Researcher: The target is a helix-hairpin-helix domain-containing protein from a Nitrospirota bacterium, possibly just one domain of it: MLPDRQSAAVPNRSSTRRLDLNRATKQDLDALPGVGPKLAERIMKYRQSMGVFQSLDDLRGVKGIGKKTFERIRPLVTVTPGDKSVDRENNAT

The starting binder is an antibody Fv: VH: QVQLVESGGGVVQPGRSLRLSCAASGFTVSDYAMHWVRQAPGKGLEWVALIQGIIGKKYYADSVKGRFTISRDNSKNTVYLQVNTLRAEDTALYYCARIPVGIGGRAGMTLGYWGQGTLVTVSS VL: QSVLTQPPSVSAAPGQMVTISCSGSSSLINGLGVSWYQHLPGTAPKLLIYDNNNRPSGIPDRFSGSKSGTSVTLGITGLQTGDEADYYCGTYDLRRNRYVFGGGTKLTVL

Predicted starting complex, target first:
Amino acid sequence: MLPDRQSAAVPNRSSTRRLDLNRATKQDLDALPGVGPKLAERIMKYRQSMGVFQSLDDLRGVKGIGKKTFERIRPLVTVTPGDKSVDRENNAT
Amino acid sequence: QVQLVESGGGVVQPGRSLRLSCAASGFTVSDYAMHWVRQAPGKGLEWVALIQGIIGKKYYADSVKGRFTISRDNSKNTVYLQVNTLRAEDTALYYCARIPVGIGGRAGMTLGYWGQGTLVTVSS
Amino acid sequence: QSVLTQPPSVSAAPGQMVTISCSGSSSLINGLGVSWYQHLPGTAPKLLIYDNNNRPSGIPDRFSGSKSGTSVTLGITGLQTGDEADYYCGTYDLRRNRYVFGGGTKLTVL
């Protein structure tokens, strides 16, 4: 069977992993606090038009992301892909 | 159907200027990142410039900064490359290109659609 | 000179298979995804592969892509004489806000 059946057992350090805005799906974005289906769709369309998010501040260009929403999601996201393997190595926590 | 048609190339002397045009059809140019890419004779592809969709942020290769300007005119659905202070090494076939649609942004700045190019020859 | 390194040429006989490598820094190879372009003389470049291993609609499955470490590879099976072209890898360098191409690989079908 697929190996992911134990998802409810233990919060792991991947719960602190940041979502890469440049690779996120609409479903990933929809799961962010303050981001529903319509806002997730707007983020996806903005990324498609820009080609890439260059920084987290680019999110402020998305209609419906005000200061409060931006501050809520900022700790949960990144624009820098893939140092997640480094994050998993020898960090104490 | 997406189509990109470049024009404005020609034979010019060093130090002169040209404006290259990329007329787009089948989409709105302000909705997508647009690029210029060139190929000098006997050389590989060299990225030159891009203009992002919506707000129009612009980025340039080091080889052309200060001499080239990318722009667009949304009313003509056209992207431009103003090529100033031309040098012999700017001799190239200049392509415009657009990022693909419908790949969910996973392609990033991938160059999905290309025009046929316009030739700039800098010759004394 | 390119920050993405490709062999300058490869060759194989019709019907055979060839691979073309593209290597670079981890920030480029493991960044936003590597694309492959086919450039036949006298034509516009054509996107073959995006995001390391995905084919756009209309690209035959004898073209494939893969990534391992700080290298990506274009595979071409069932070589045809019409596959003679230059092949480029490319990716967006997010840190420098620019697109970069590899130096190109000339494929000869012998």
């Amino acid at each position: 069977m697929l190996p992911d059946r134990q998802s409810a057992a233990v919060p792991n350090r991947s719960s602190t992993r940041r979502l890469d805005l440049n690779r996120a799906t609409k479903q990933d974005l929809d799961a962010l606090p303050g981001v529903g289906p319509k806002l997730a769709e707007r983020i996806m369309k903005y990324r498609q038009s820009m080609g890439v998010f260059q920084s987290l501040d680019d999110l402020r260009g998305v209609k419906g992301i005000g200061k409060k929403t931006f501050e809520r999601i900022r700790p949960l996201v990144t624009v820098t892909p893939g140092d997640k393997s480094v994050d998993r190595e020898n960090n104490a926590t | 159907q997406v189509q990109l048609v470049e024009s404005g190339g020609g034979v010019v002397q060093p130090g002169r200027s040209l404006r290259l045009s990329c007329a787009a059809s089948g989409f709105t140019v302000s909705d997508y990142a647009m690029h210029w890419v060139r190929q000098a004779p006997g050389k590989g592809l060299e990225w030159v410039a891009l203009i992002q969709g919506i707000i129009g942020k612009k980025y340039y290769a080091d080889s052309v900064k200060g001499r080239f300007t990318i722009s667009r005119d949304n009313s003509k659905n056209t992207v431009y490359l103003q090529v100033n202070t031309l040098r012999a090494e700017d001799t190239a076939l200049y392509y415009c290109a657009r990022i693909p649609v419908g790949i969910g942004g996973r392609a990033g700045m991938t160059l999905g659609y290309w025009g046929q190019g316009t030739l700039v020859t800098v010759s004394s | 000179q390119s920050v993405l390194t490709q062999p300058p040429s490869v060759s194989a006989a019709p019907g055979q298979m060839v691979t073309i490598s593209c290597s670079g820094s981890s920030s480029l190879i493991n960044g936003l995804g590597v694309s492959w372009y086919q450039h036949l003389p006298g034509t516009a470049p054509k996107l073959l592969i995006y995001d390391n291993n995905n084919r756009p609609s209309g690209i035959p499955d004898r073209f494939s892509g893969s990534k391992s470490g700080t290298s990506v590879t274009l595979g071409i099976t069932g070589l045809q004489t019409g596959d003679e072209a230059d092949y480029y890898c490319g990716t967006y360098d997010l840190r420098r806000n620019r697109y970069v191409f590899g130096g190109g690989t000339k494929l000869t079908v012998l």

Where do they meet?

Modeller: The site centres on target residues Tyr46 to Gln54, where a helix runs into a loop, with Asn22, Arg23, Asp58 and Val79 to Pro81 nearby. I label the binder's heavy and light chains HC and LC; unlabelled residues are the target's, and numbering is sequential along each chain.

The heavy chain hydrogen-bonds to Arg47, Ser49 and Met50, and HC Lys57 forms a salt bridge with Asp58. HC Met109, LC Leu32 and LC Tyr92 gather around Val52. All structures and binding outcomes here come from computation, and none from measurement.

Researcher: With that design as the baseline, what do LC G31R and LC N97D do?

Modeller: Predicted affinity falls. Both original residues only graze the target, whereas LC Arg31 rests against Thr80 and Asp83, and LC Asp97 hydrogen-bonds to Gln54. But the binder shifts, losing the Asp58 salt bridge and the contact of HC Met109 with Val52. Those losses may outweigh the gains.

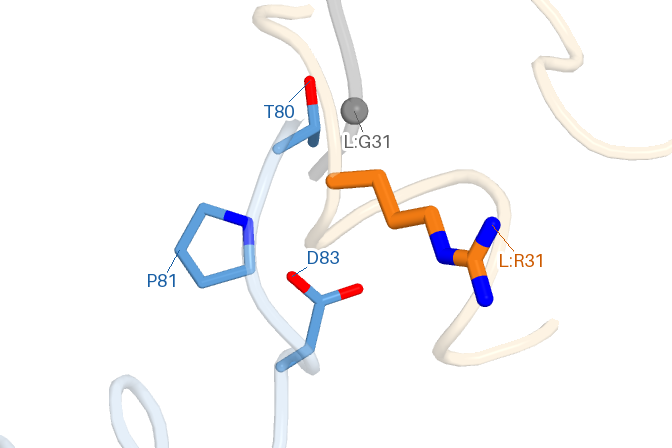
LC G31R near Thr80, Pro81 and Asp83, with the old side chain gray, the new one orange and target residues blue. Dashes in these pictures mark polar contacts in a single prediction; the discussion ignores those that don't recur across predictions.

Researcher: How about HC A33I with HC M109E?

Modeller: This mutant is inferior by the score. HC Ala33 makes a backbone hydrogen bond with Ser49, while isoleucine instead leans on Met50 and Gly51. HC Glu109 gives up methionine's packing against Gly51 and Val52, and the pose moves. A carboxylate probably suits that nonpolar patch poorly, though either swap could be responsible.

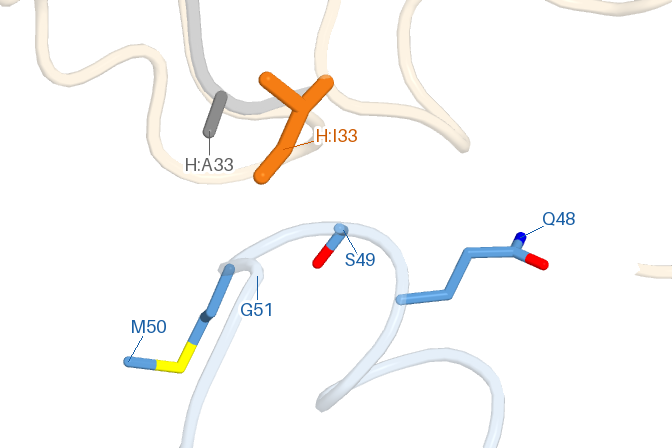
HC A33I beside Gln48, Ser49, Met50 and Gly51.

Researcher: And HC Y59F with LC L32Y?

Modeller: The pair is predicted to weaken binding. HC Phe59 still touches Gln54 without its hydroxyl. LC Tyr32 keeps Asn22 and adds hydrogen bonds to Arg23 and Val79, but leaves Val52, and the Asp58 salt bridge breaks as the binder moves. New polar contacts at the rim seem a poor trade for central packing.

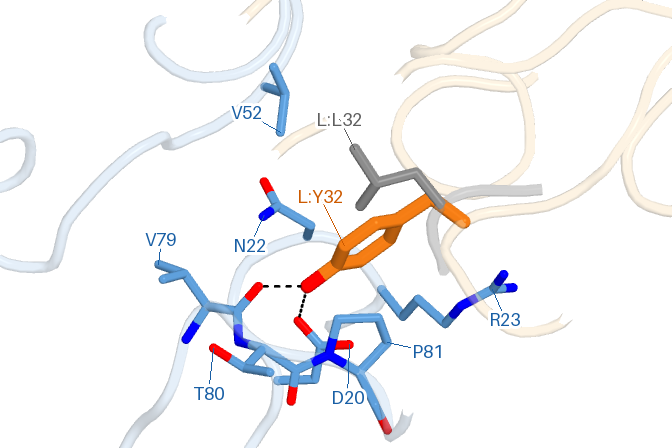
LC L32Y among Asn22, Arg23, Val52, Val79 and Pro81.

Researcher: What happens with HC S30D, HC M109E, LC L32G and LC N54K?

Modeller: Predicted affinity falls sharply, and no reliable pose emerges. In the baseline, HC Ser30 and LC Asn54 make little or no contact, while HC Met109 and LC Leu32 both cover Val52. Stripping away that hydrophobic cover is the likeliest cause.

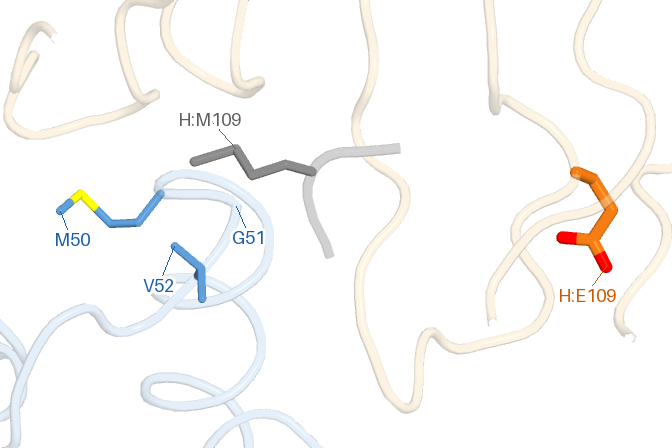
HC M109E laid onto the earlier pose, near Met50, Gly51 and Val52.

Researcher: What about HC V101L, HC M109E, LC N30R and LC L32G?

Modeller: That set is computed to be strongly unfavorable, and its placement is uncertain. HC Val101 and LC Asn30 only brush Gln48 and Pro81, respectively, in the baseline. The swaps shared with the previous mutant again point toward Val52, without isolating either.

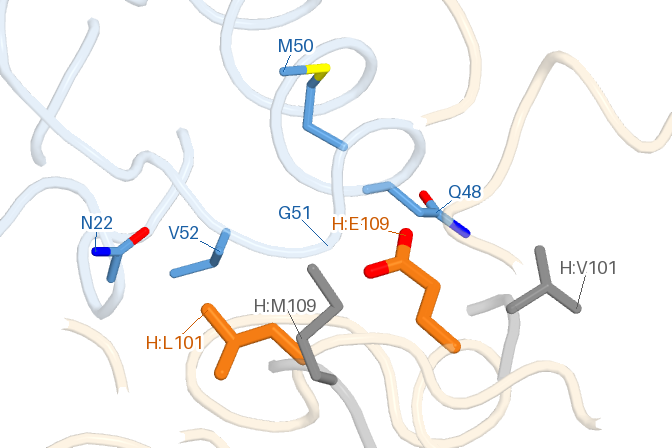
HC V101L and HC M109E laid onto the earlier pose, near Asn22, Gln48, Gly51 and Val52.

Researcher: What does HC P100R do alone?

Modeller: Predicted affinity rises, and this becomes the baseline. The proline skims Gln48, and the arginine has no stable target contact, so the benefit looks indirect. In the shifted pose, the HC Gly105 backbone bonds to Arg47 and HC Ala107 settles against Asn22 and Arg47, although HC Asp31 loses its bond to Ser49. Removing proline's backbone constraint may let CDR-H3 fit better.

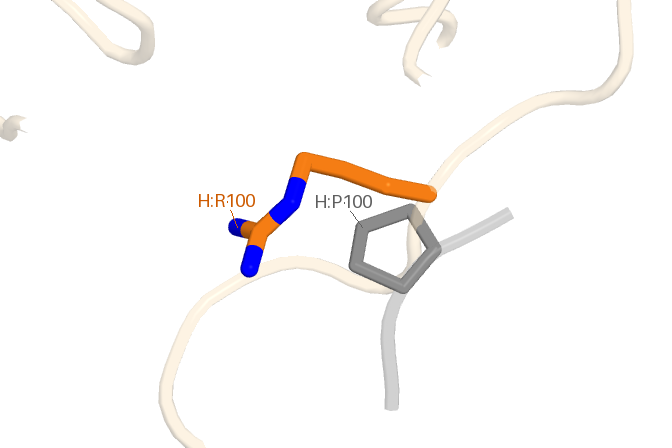
HC P100R, with no target residue close enough to draw.

Researcher: How do HC D31L, HC G108E, HC M109K and LC R95Q fare?

Modeller: They are predicted to be very harmful, leaving no trustworthy pose. HC Asp31 and LC Arg95 touch the target only lightly in the baseline. HC Gly108, however, bonds backbone to backbone with Gly51, beside the packed HC Met109. Long charged side chains plausibly disrupt this close approach.

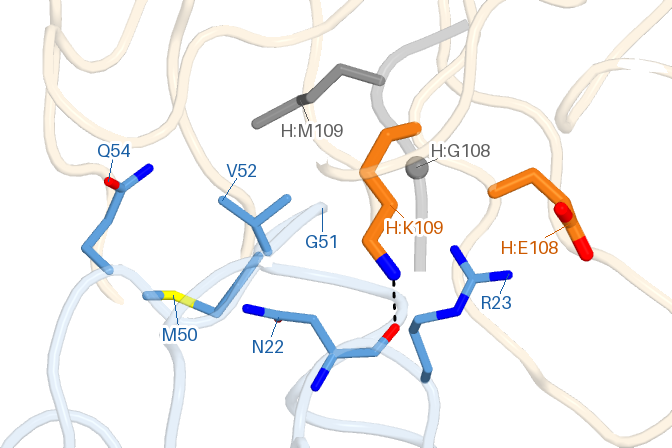
HC M109K and HC G108E near Asn22, Met50, Gly51 and Val52.

Researcher: And HC R106K with LC G31V?

Modeller: This mutant is superior by the score, so both swaps carry forward. HC Arg106 lies at the edge of Arg23 and Arg47, while lysine grazes only Arg47, perhaps easing repulsion between positive charges. LC Gly31 has a backbone bond to Arg23 that valine does not hold in this model, so the contacts don't explain the gain well.

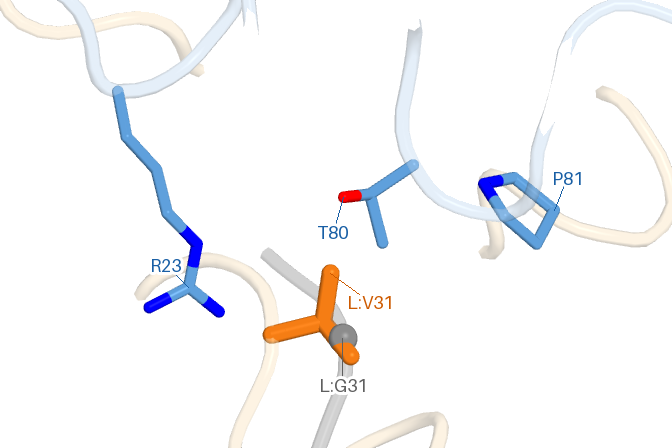
LC G31V near Arg23, Thr80 and Pro81.

Researcher: What comes of HC Q52L, HC G53L, HC Y59T and HC G105F?

Modeller: They are predicted to weaken binding greatly, and the binder cannot be placed with confidence. Leucine cannot reproduce the side-chain hydrogen bonds of HC Gln52 to Met50 and Gln54, and threonine may not reach Gln54 as HC Tyr59 does. Both glycines lie near the target helix, where bulk could clash. Any of these might contribute.

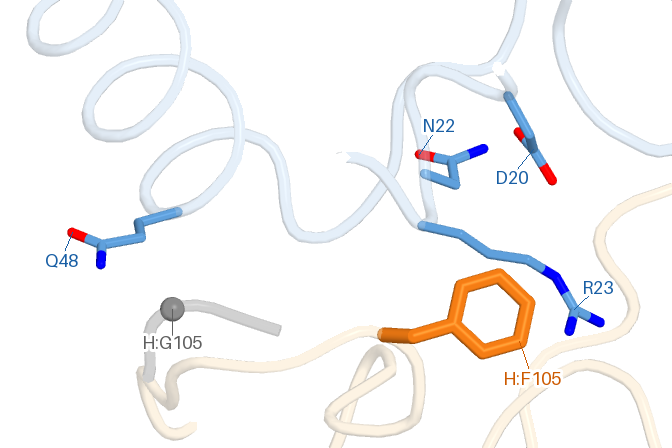
HC G105F laid onto the earlier pose, near Asp20, Asn22, Arg23 and Gln48.

Researcher: What about HC A107P?

Modeller: Predicted affinity falls steeply. Proline keeps alanine's contacts with Asn22 and Arg47 and adds Val52. Elsewhere, HC Gln52 loses its bond to the Met50 backbone, and LC Arg95 leaves Pro81. Proline may strain the loop, but the contacts hardly account for so large a drop.

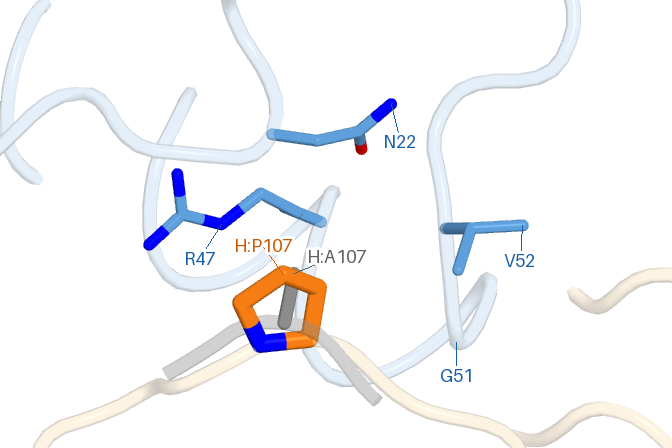
HC A107P among Asn22, Arg47, Gly51 and Val52.

Researcher: How about HC I55K, HC I103G, LC Y92W and LC N97R?

Modeller: Together they are predicted to strengthen binding, giving a new baseline. LC Trp92 preserves tyrosine's packing against Val52 and its hydrogen bond to Gln54. LC Arg97 lies against Gln54, where asparagine makes a hydrogen bond. Neither isoleucine has a steady contact just before the swap; HC Lys55 now brushes Tyr46 and Gly61, while HC Gly103 stays clear.

Backbone bonds also form from HC Gly53 to Ser49 and from LC Leu94 to Gln54, though HC Gln52 lets go of Gln54. The overall fit may be better, but no single swap can take the credit.

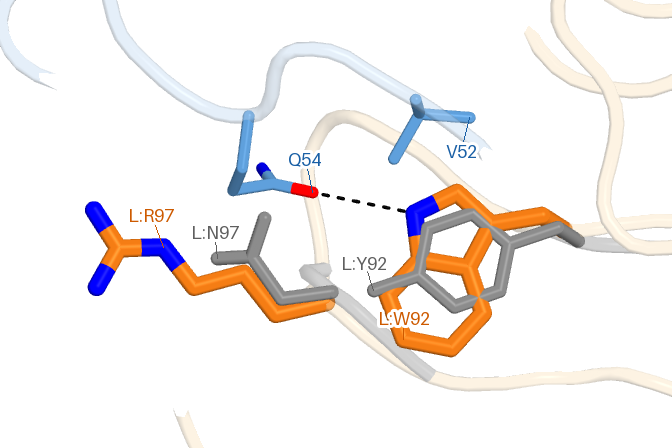
LC Y92W and LC N97R beside Val52 and Gln54.

Researcher: What does HC M109F do?

Modeller: It is computed to be highly unfavorable. Phenylalanine retains Val52 but loses Gly51, and both the Asp58 salt bridge and the bond from HC Gln52 to Val52 disappear. Hydrophobicity alone appears insufficient: flexible methionine probably fits where a rigid ring cannot.

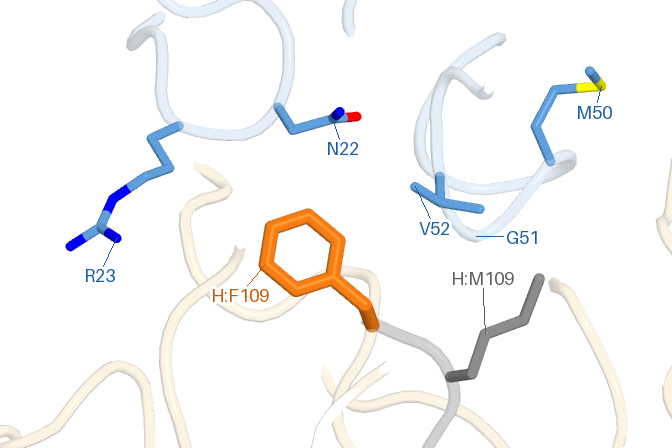
HC M109F near Asn22, Met50, Gly51 and Val52.

Researcher: And HC I99S?

Modeller: The mutant is far inferior by the score, with no dependable pose. HC Ile99 only skirts Gln48, Ser49 and Gly51, so direct contact explains little. Its branched hydrophobic side chain may support the base of CDR-H3 in a way that small, polar serine cannot.

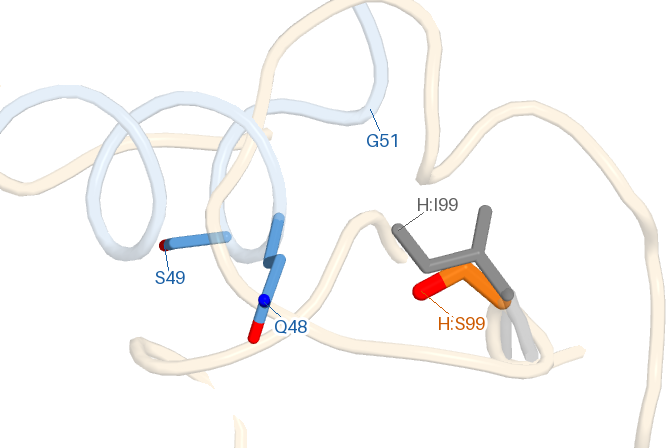
HC I99S laid onto the earlier pose, near Gln48, Ser49 and Gly51.

Researcher: What follows from HC Q52V with HC V101N?

Modeller: The pair is predicted to be harmful. The new valine still touches Met50 but cannot make glutamine's hydrogen bonds to the target backbone at Met50 and Val52. HC Asn101 loses the packing against Gln48. The shifted binder gains backbone bonds to Gly51 and Asn22, but these apparently fail to compensate, as bonds to Ser49 and Arg47 also go.

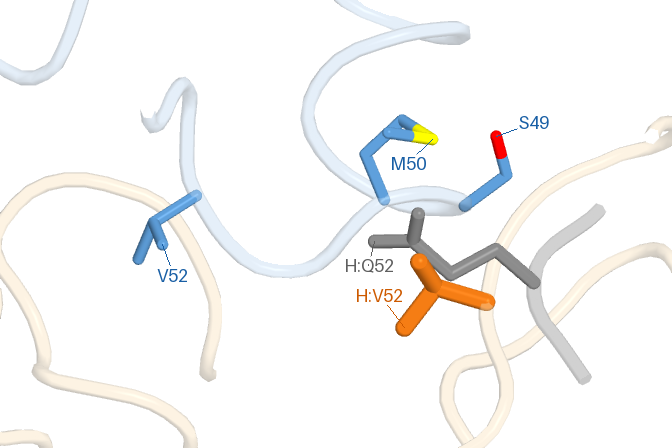
HC Q52V beside the target's Ser49, Met50 and Val52.

Researcher: How about HC K106L with HC A107E?

Modeller: Predicted affinity falls a long way. HC Leu106, like the lysine, stays at the margin. HC Ala107 nestles against Asn22, Arg47 and Val52, whereas glutamate holds none of them and the pose moves. Despite the nearby arginine, this spot may be too tight for a larger, charged side chain.

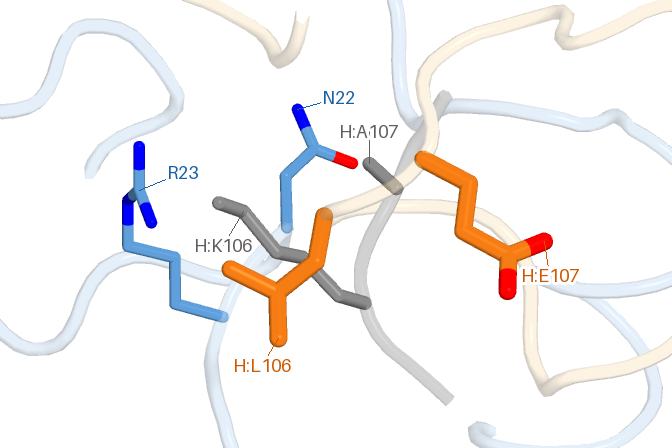
HC A107E and HC K106L near Asn22 and Arg23, with the old binder laid onto the new pose.

Researcher: Which design comes out best overall?

Modeller: The one carrying HC I55K, HC P100R, HC I103G, HC R106K, LC G31V, LC Y92W and LC N97R. It is far superior to the start by the score, and its interface is confidently predicted. Its sequence is: VH: QVQLVESGGGVVQPGRSLRLSCAASGFTVSDYAMHWVRQAPGKGLEWVALIQGIKGKKYYADSVKGRFTISRDNSKNTVYLQVNTLRAEDTALYYCARIRVGGGGKAGMTLGYWGQGTLVTVSS VL: QSVLTQPPSVSAAPGQMVTISCSGSSSLINVLGVSWYQHLPGTAPKLLIYDNNNRPSGIPDRFSGSKSGTSVTLGITGLQTGDEADYYCGTWDLRRRRYVFGGGTKLTVL

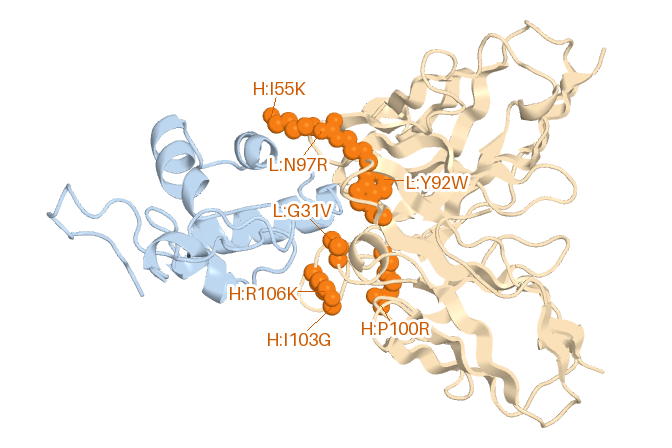
The whole final complex, with the target pale blue, the binder pale orange and side chains that differ from the start as orange spheres.

Researcher: So what does this target want from a binder?

Modeller: The predictions favor well-fitted nonpolar cover over Gly51 and Val52: flexible methionine at HC 109, leucine at LC 32, small alanine at HC 107, and an aromatic at LC 92 that can also hydrogen-bond to Gln54. Around this, they favor glutamine at HC 52 bonding to the target backbone, lysine at HC 57 facing Asp58, and small residues at HC 33, 53, 105 and 108 whose backbones reach Ser49, Arg47 and Gly51. Behind the interface, they prefer isoleucine to serine at HC 99 and arginine to proline at HC 100.

They disfavor phenylalanine at HC 109 and proline at HC 107. Less certainly, since those swaps come in groups, they argue against charge at HC 107 to 109, glycine or tyrosine at LC 32, and extra rim contacts bought at the expense of the packing around Val52.